The target is a 107-residue plasmid stabilization system protein from Gammaproteobacteria, possibly one domain of a larger protein. Its binding site combines an exposed loop, an adjoining stretch of beta sheet and parts of nearby helices. The binder was a 115-residue nanobody.

Target sequence: MRGYRLSPQAEQTLEDVISWTIEHFGVGQAERYKDQLISRLAELAANEMPHGLTCSGLLAGQRDVVDLEYYREGRHYIIYRNTFDEILVLDFVHGSRDLKAILDELS

Starting nanobody: QVQLVESGGGLVQAGGSLRLSCAASGFTFDGLLVYWYRQAPGKEREWVAAIDAPIGITEYADSVKGRFTISRDNAKNTVYLQMNSLKPEDTAVYYCYVDYGGNYWGQGTQVTVSA

The predicted pose of the binder on its target:
Amino acid sequence: MRGYRLSPQAEQTLEDVISWTIEHFGVGQAERYKDQLISRLAELAANEMPHGLTCSGLLAGQRDVVDLEYYREGRHYIIYRNTFDEILVLDFVHGSRDLKAILDELS
Amino acid sequence: QVQLVESGGGLVQAGGSLRLSCAASGFTFDGLLVYWYRQAPGKEREWVAAIDAPIGITEYADSVKGRFTISRDNAKNTVYLQMNSLKPEDTAVYYCYVDYGGNYWGQGTQVTVSA
Repeated sequence: MRGYRLSPQAEQTLEDVISWTIEHFGVGQAERYKDQLISRLAELAANEMPHGLTCSGLLAGQRDVVDLEYYREGRHYIIYRNTFDEILVLDFVHGSRDLKAILDELS
Repeated sequence: QVQLVESGGGLVQAGGSLRLSCAASGFTFDGLLVYWYRQAPGKEREWVAAIDAPIGITEYADSVKGRFTISRDNAKNTVYLQMNSLKPEDTAVYYCYVDYGGNYWGQGTQVTVSA
């Protein structure tokens, strides 16, 4: 069964998101949000519906971004590479941020 | 209460066009990815199109690319699927979907394309 893996950056960002959520909404809400994100990662890795969108249109032909996808879960974009064997989560990006600019930095 | 309602389906001859609507109530599409899926009898549900309207991303399955256009009308809190150059293989029940902290599907609207 295909799984997911977090990059070091994604691990750090997830910790930051959870810490922020604890501070503003409490431990219970943070645990539920973490579970929501993790469950979605498992579903994306299993190729369950829905699937993420490809990033190729965002990057305007600057580079062939084969396998780079994103999905919006809750308040964050999950940015990941969708490879044959796994999804590799590159980062989580708050939905208010400029996704195209961030994807340009990651690619 | 979160609800999605599809409309605009019907019977059309091959080469014709239809415009499907997905109206949301109980929430707004703001910041959400909105998907169209379809399911033909005896087949698995398949993805057709998606929109991330705030960023301007639209994507289409290869089978409909160039023929279908997904769009959003913020004032009406509605997402559309314009289907042109319809083929008999486009016959299916069409569903809209959002992830709004959970999986929300509309009831579906039937599209039938006759030869």

Numbering runs sequentially along each chain, without an antibody scheme, and all mutations were in the nanobody. The structures are computer models, and their effects on binding were predicted rather than measured.

At the start, which served as the first lead, the nanobody's CDR1 and framework met the target loop from Met49 to Leu53. CDR2 reached the target's Thr54, Leu58, Tyr70 and Leu99, while CDR3 touched its Arg40, Pro50 and Tyr71.

### Variant 1: D52Q and E59S

Combining D52Q and E59S in CDR2 made predicted binding much weaker. Asp52 had hydrogen-bonded to the target's Tyr70, while Glu59 had rested against target Leu53 and Thr54, bonding to the latter's backbone and side chain. With both carboxylates gone, no reliable pose emerged, and the two effects could not be separated.

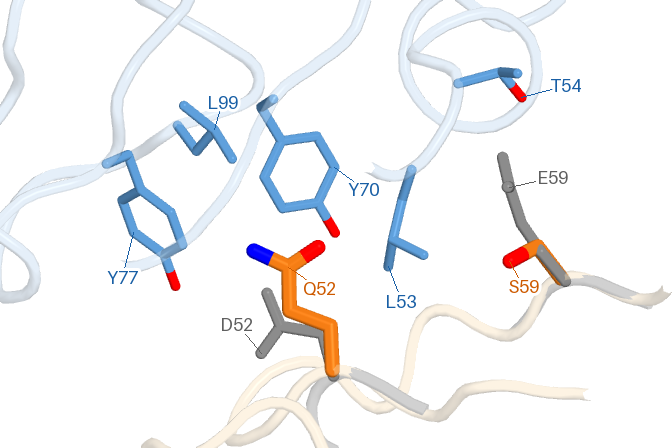
D52Q and E59S overlaid on the earlier pose near target Leu53, Thr54 and Tyr70, with old side chains gray, new ones orange and target residues blue. Only one of the repeated predictions is pictured each time, with dashes for its possible hydrogen bonds; the discussion ignores those that don't recur across predictions.

### Variant 2: E59I

With E59I alone, predicted binding was sharply reduced, and the model could not place the nanobody with confidence. Isoleucine offers a greasy surface but cannot accept hydrogen bonds, so Glu59's polar grip on the target's Thr54 was probably the important loss.

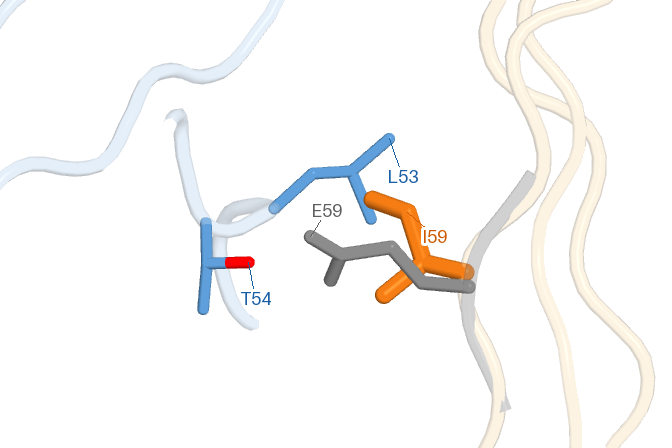
E59I overlaid on the earlier pose, beside target Leu53 and Thr54.

### Variant 3: D52P

D52P gave far weaker predicted binding, with no dependable pose. Proline cannot reproduce Asp52's hydrogen bond to the target's Tyr70. It also constrains the backbone, which may have distorted CDR2.

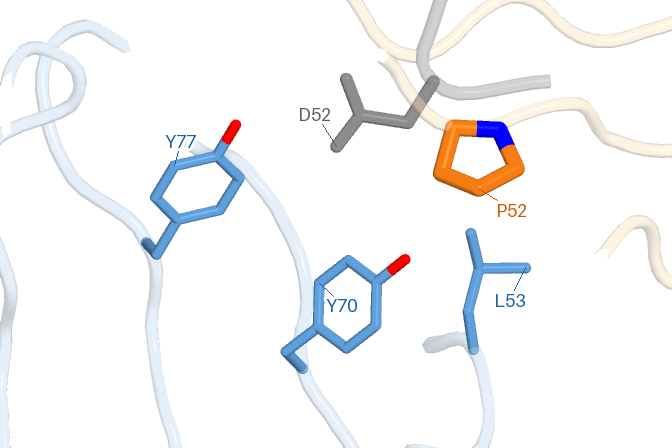
D52P near target Leu53, Tyr70 and Tyr77.

### Variant 4: A50V and D52I

Predicted binding was greatly reduced by A50V with D52I, both in CDR2. Ala50 had only grazed the target's Leu53, whereas Asp52 had bonded to its Tyr70. Two branched hydrophobic side chains may have crowded the loop while removing that bond, but the pose was too uncertain to tell.

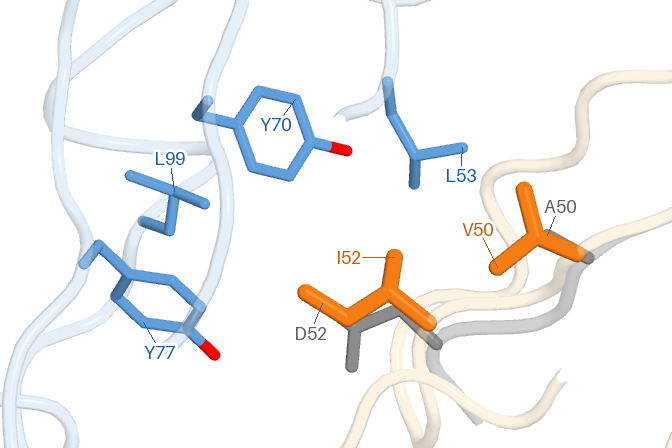
A50V and D52I near target Leu53, Tyr70 and Tyr77.

### Variant 5: G31Y

G31Y, in CDR1, improved predicted binding. Glycine had offered only a backbone hydrogen bond to the target's Arg72. Tyrosine kept it and added side-chain packing against the same residue. Aromatic rings pair well with arginine's flat, charged end, which plausibly explains the gain. This variant became the current lead.

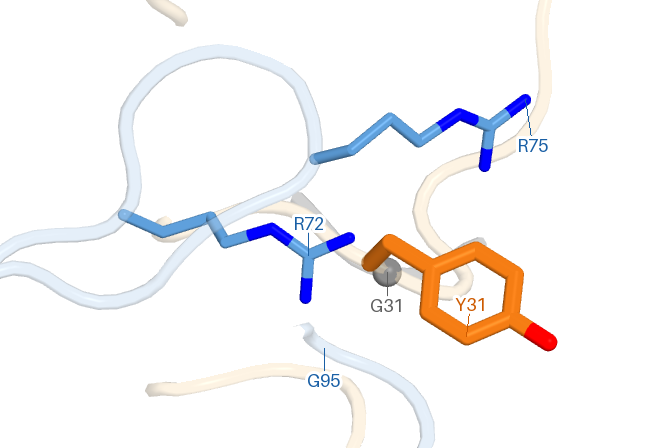
G31Y beside target Arg72, Arg75 and Gly95.

### Variant 6: Y31D

Predicted binding was weaker with Y31D. Tyr31's packing and backbone bond to the target's Arg72 gave way to a glancing contact. Although aspartate looks like a natural partner for arginine, no salt bridge appeared, suggesting that a broad ring suited this spot better than a short acid.

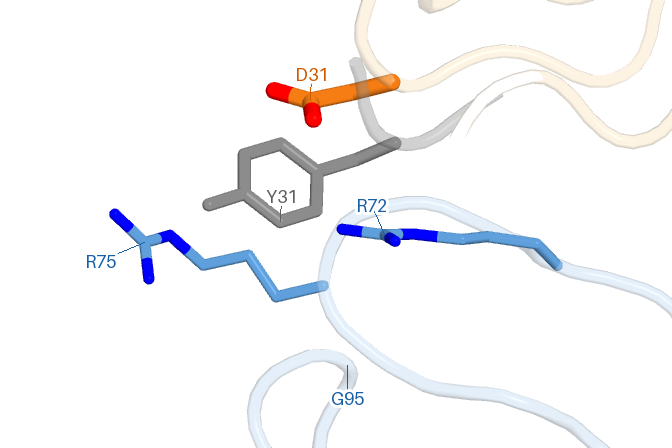
Y31D near target Arg72 and Arg75.

### Variant 7: L33N and D52E

Pairing L33N in CDR1 with D52E left predicted binding far weaker and the pose unresolved. Leu33 had nestled against the target's Leu53, Tyr71 and Arg72, and Asp52 had both bonded to and leaned on its Tyr70. Asparagine brought polarity to a greasy contact, while glutamate kept the charge but extended its reach. Either could have been responsible.

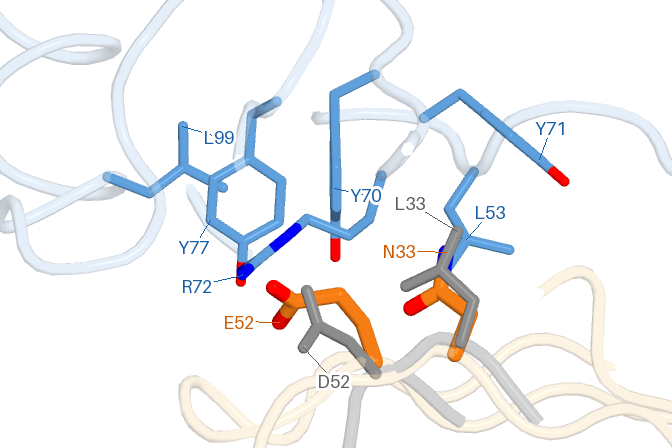
L33N and D52E overlaid on the earlier pose, near target Leu53, Tyr70, Tyr71 and Arg72.

### Variant 8: Y35S

Y35S, in CDR1, severely reduced predicted binding. Tyr35 had lain against the target's Pro50 and Tyr71 and hydrogen-bonded to the backbone of its His51. Serine has a hydroxyl too, but is probably too short to fill that space or reach that partner. No convincing pose was found.

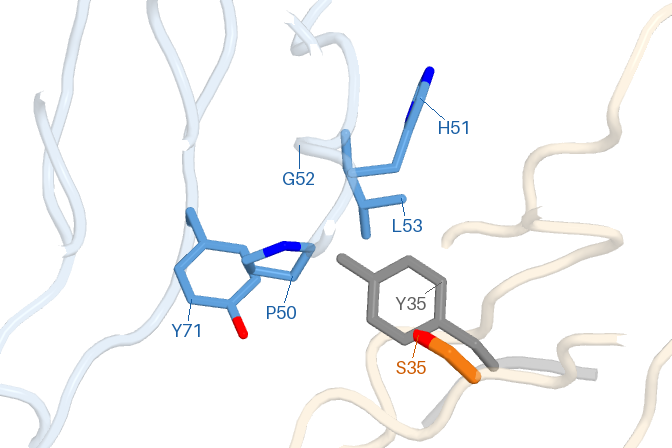
Y35S near target Pro50, His51 and Tyr71.

### Variant 9: D52Y

Predicted binding was much weaker with D52Y, which yielded no trustworthy complex. A tyrosine might in principle stack or hydrogen-bond with the target's Tyr70, but its bulky, neutral side chain was apparently no substitute for the compact carboxylate.

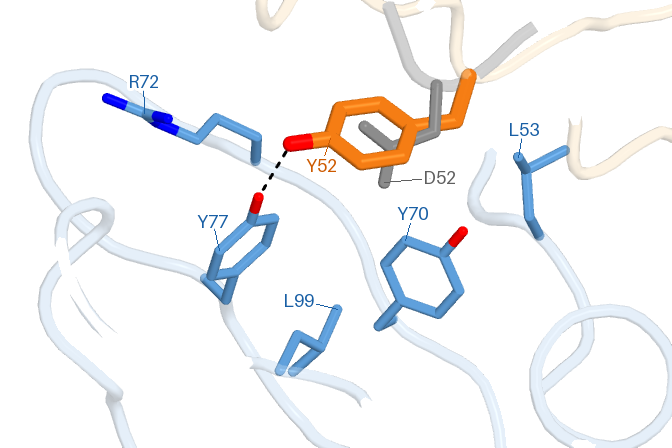
D52Y near target Tyr70, Arg72 and Tyr77.

### Variant 10: D52L

D52L also reduced predicted binding drastically, leaving the pose uncertain. Leucine resembles aspartate in shape but cannot bond to the target's Tyr70 through its side chain. That comparison suggests Asp52's polar chemistry mattered, beyond its size.

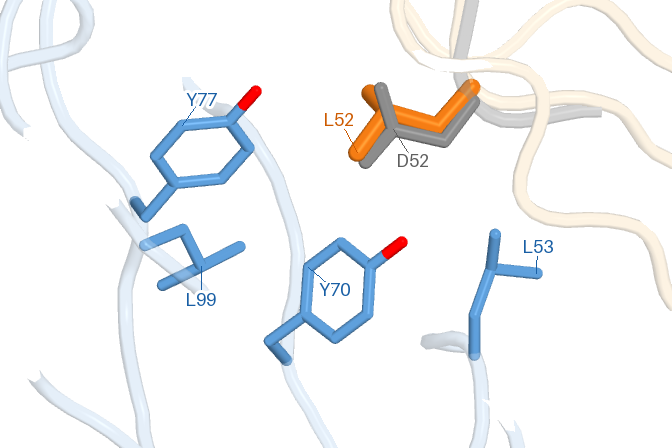
D52L overlaid on the earlier pose, near target Tyr70 and Tyr77.

### Variant 11: Y97I

In CDR3, Y97I gave weaker predicted binding. Tyr97 had rested on the target's Pro50, whereas isoleucine found no lasting contact, consistent with proline's liking for an aromatic face. Elsewhere, the nanobody's Asn103 gained a hydrogen bond to the backbone of target Met49, and its Ile55 lost contact with target Leu99.

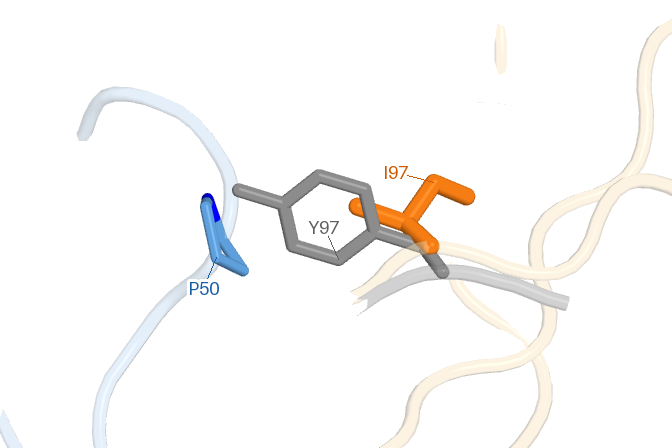
Y97I beside target Pro50.

### Variant 12: P54W

Predicted binding was essentially unchanged by P54W in CDR2. Proline and tryptophan both merely brushed the target's Tyr77, so the extra bulk found little use. Next door, Ile55 traded contact with target Leu99 for target Leu58. The current lead still carried only G31Y.

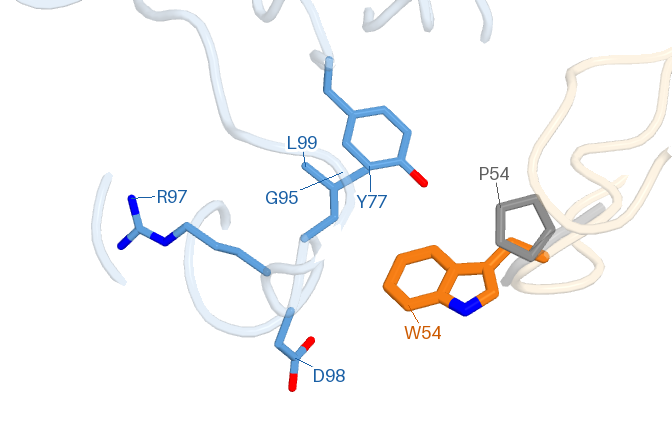
P54W near target Tyr77, Arg97 and Leu99.

### Variant 13: E59T

E59T made predicted binding far weaker, and no credible pose remained. Threonine can form hydrogen bonds, but it is short and uncharged. Glu59 probably needed its length and carboxylate to lie along the target's Leu53 and engage both parts of Thr54.

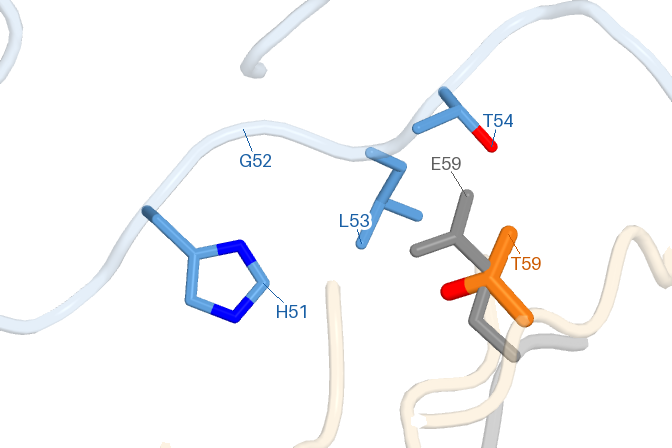
E59T near target Leu53 and Thr54.

### Variant 14: Y31D and Y35F

Together, Y31D and Y35F reduced predicted binding. Asp31 again scarcely reached the target's Arg72. Phe35 gave up the hydrogen bond to the backbone of target His51 but packed against that residue, as well as Pro50 and Tyr71. Y31D had caused a comparable decline alone, so it could account for this one.

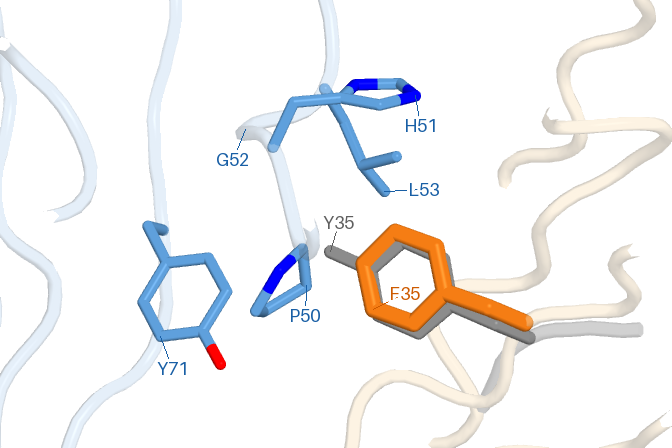
Y35F near target Pro50, His51 and Tyr71.

### Variant 15: I57V and Y97F

Predicted binding was stronger with I57V in CDR2 and Y97F in CDR3. Valine kept isoleucine's contact with the target's Leu58, and phenylalanine kept tyrosine's contact with its Pro50. Each mutation trimmed a side chain while preserving its hydrophobic packing. The contacts did not explain the gain, and neither mutation could be credited alone. Both joined G31Y in the current lead.

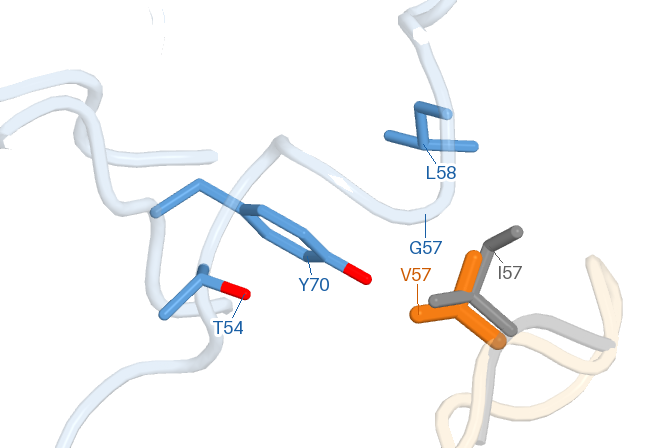
I57V near target Thr54, Leu58 and Tyr70.

### Variant 16: L33N

On its own, L33N left predicted binding greatly reduced, without a settled pose. Leu33 had bridged the target's loop and strand, touching Leu53, Tyr71 and Arg72. Burying a polar amide there was likely costly, and this mutation could have been enough to explain variant 7.

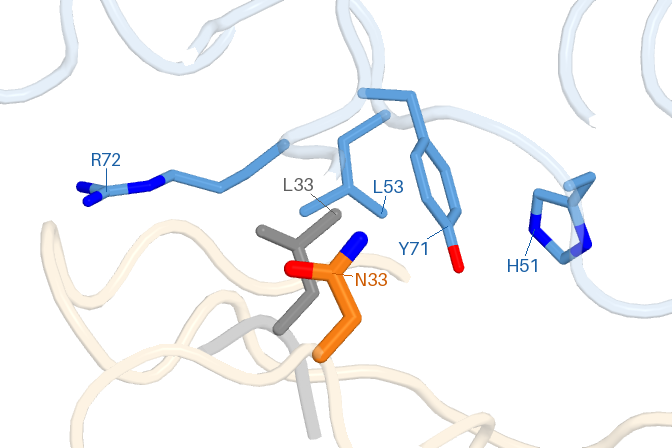
L33N near target Leu53, Tyr71 and Arg72.

### Variant 17: I55L

With I55L in CDR2, predicted binding improved. Ile55 had touched the target's Leu58 and Leu99. Leucine kept Leu58 and exchanged Leu99 for the rings of Tyr70 and Tyr77. It branches farther from the backbone than isoleucine, which may have let it fit this hydrophobic patch more snugly. I55L was added to the current lead.

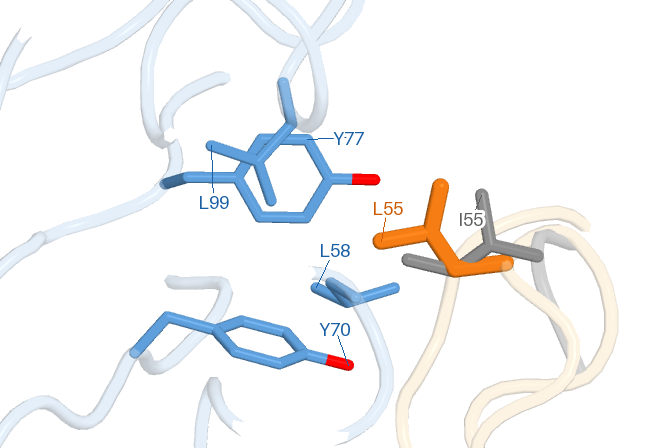
I55L among target Leu58, Tyr70, Tyr77 and Leu99.

### Variant 18: Y31K and D52L

Y31K with D52L produced much weaker predicted binding. Lys31 made a backbone hydrogen bond to the target's Arg72 but lost tyrosine's packing. Leu52 touched target Tyr70 and Tyr77 without aspartate's hydrogen bond. The nanobody's Tyr35 gained contact with target Tyr71, but Leu55 lost its hold on target Leu58, Tyr70 and Tyr77. Given variant 10, D52L was the likelier main cause.

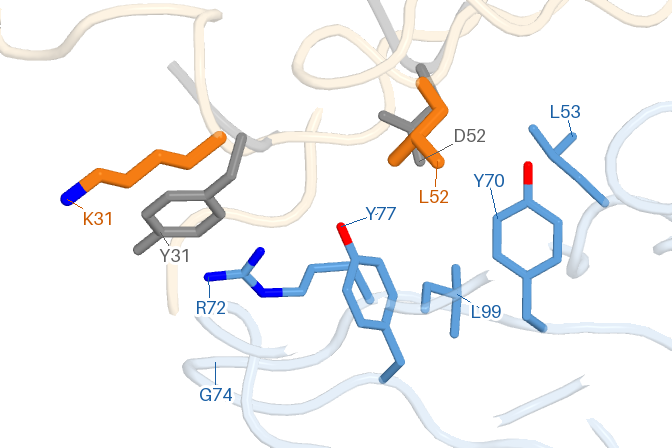
Y31K and D52L near target Tyr70, Arg72 and Tyr77.

### Variant 19: Y35F

Tested alone, Y35F left predicted binding about the same. Tyr35 had packed against the target's Pro50, His51 and Leu53 and bonded to the His51 backbone, whereas Phe35 packed against Pro50 and Tyr71. Set beside Y35S, this suggests the ring mattered more than the hydroxyl. The current lead kept Tyr35.

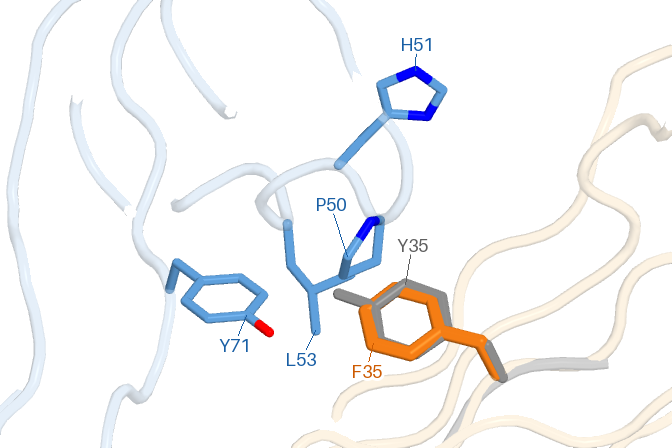
Y35F near target Pro50, His51, Leu53 and Tyr71.

### The resulting design

The best design was variant 17, carrying G31Y, I55L, I57V and Y97F. Its predicted binding was much stronger than the starting nanobody's, and its interface was modelled with confidence.

Final nanobody: QVQLVESGGGLVQAGGSLRLSCAASGFTFDYLLVYWYRQAPGKEREWVAAIDAPLGVTEYADSVKGRFTISRDNAKNTVYLQMNSLKPEDTAVYYCFVDYGGNYWGQGTQVTVSA

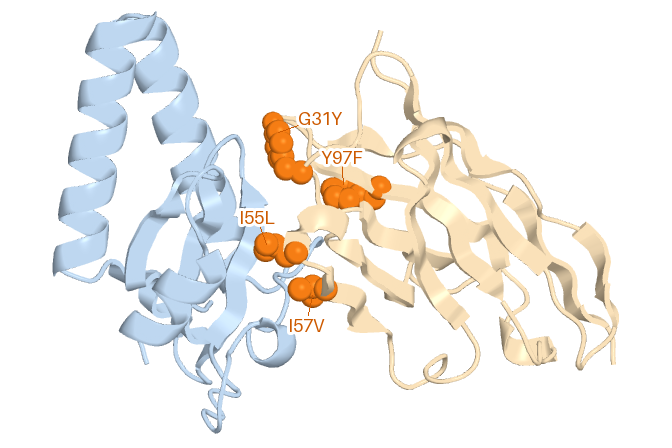
The final complex, with the target pale blue, the nanobody pale orange and side chains that differ from the start as orange spheres.

The predictions favored two polar anchors on the nanobody: Asp52 against the target's Tyr70, and Glu59 against its Thr54. Around them, they favored leucine at 33 against target Leu53 and Tyr71, leucine at 55 against target Leu58, Tyr70 and Tyr77, and a modest aliphatic residue at 57. Aromatic rings suited nanobody position 31, on target Arg72, and positions 35 and 97, on target Pro50, where the hydroxyls appeared dispensable.

The nanobody's framework residues Tyr37, Trp47 and Trp105 covered target Met49 and His51. Its Asp99 formed a salt bridge with target Arg40, despite lying near the like-charged Glu73, and its Asn103 hydrogen-bonded to the same arginine. These positions were never varied, so their importance remained untested.

The predictions argued against replacing either acidic anchor, making position 33 polar, or giving up the rings at 31, 35 and 97. Extra bulk at 54 brought no computed benefit. Overall, they favored preserving the anchors and refining the hydrophobic and aromatic fit around them.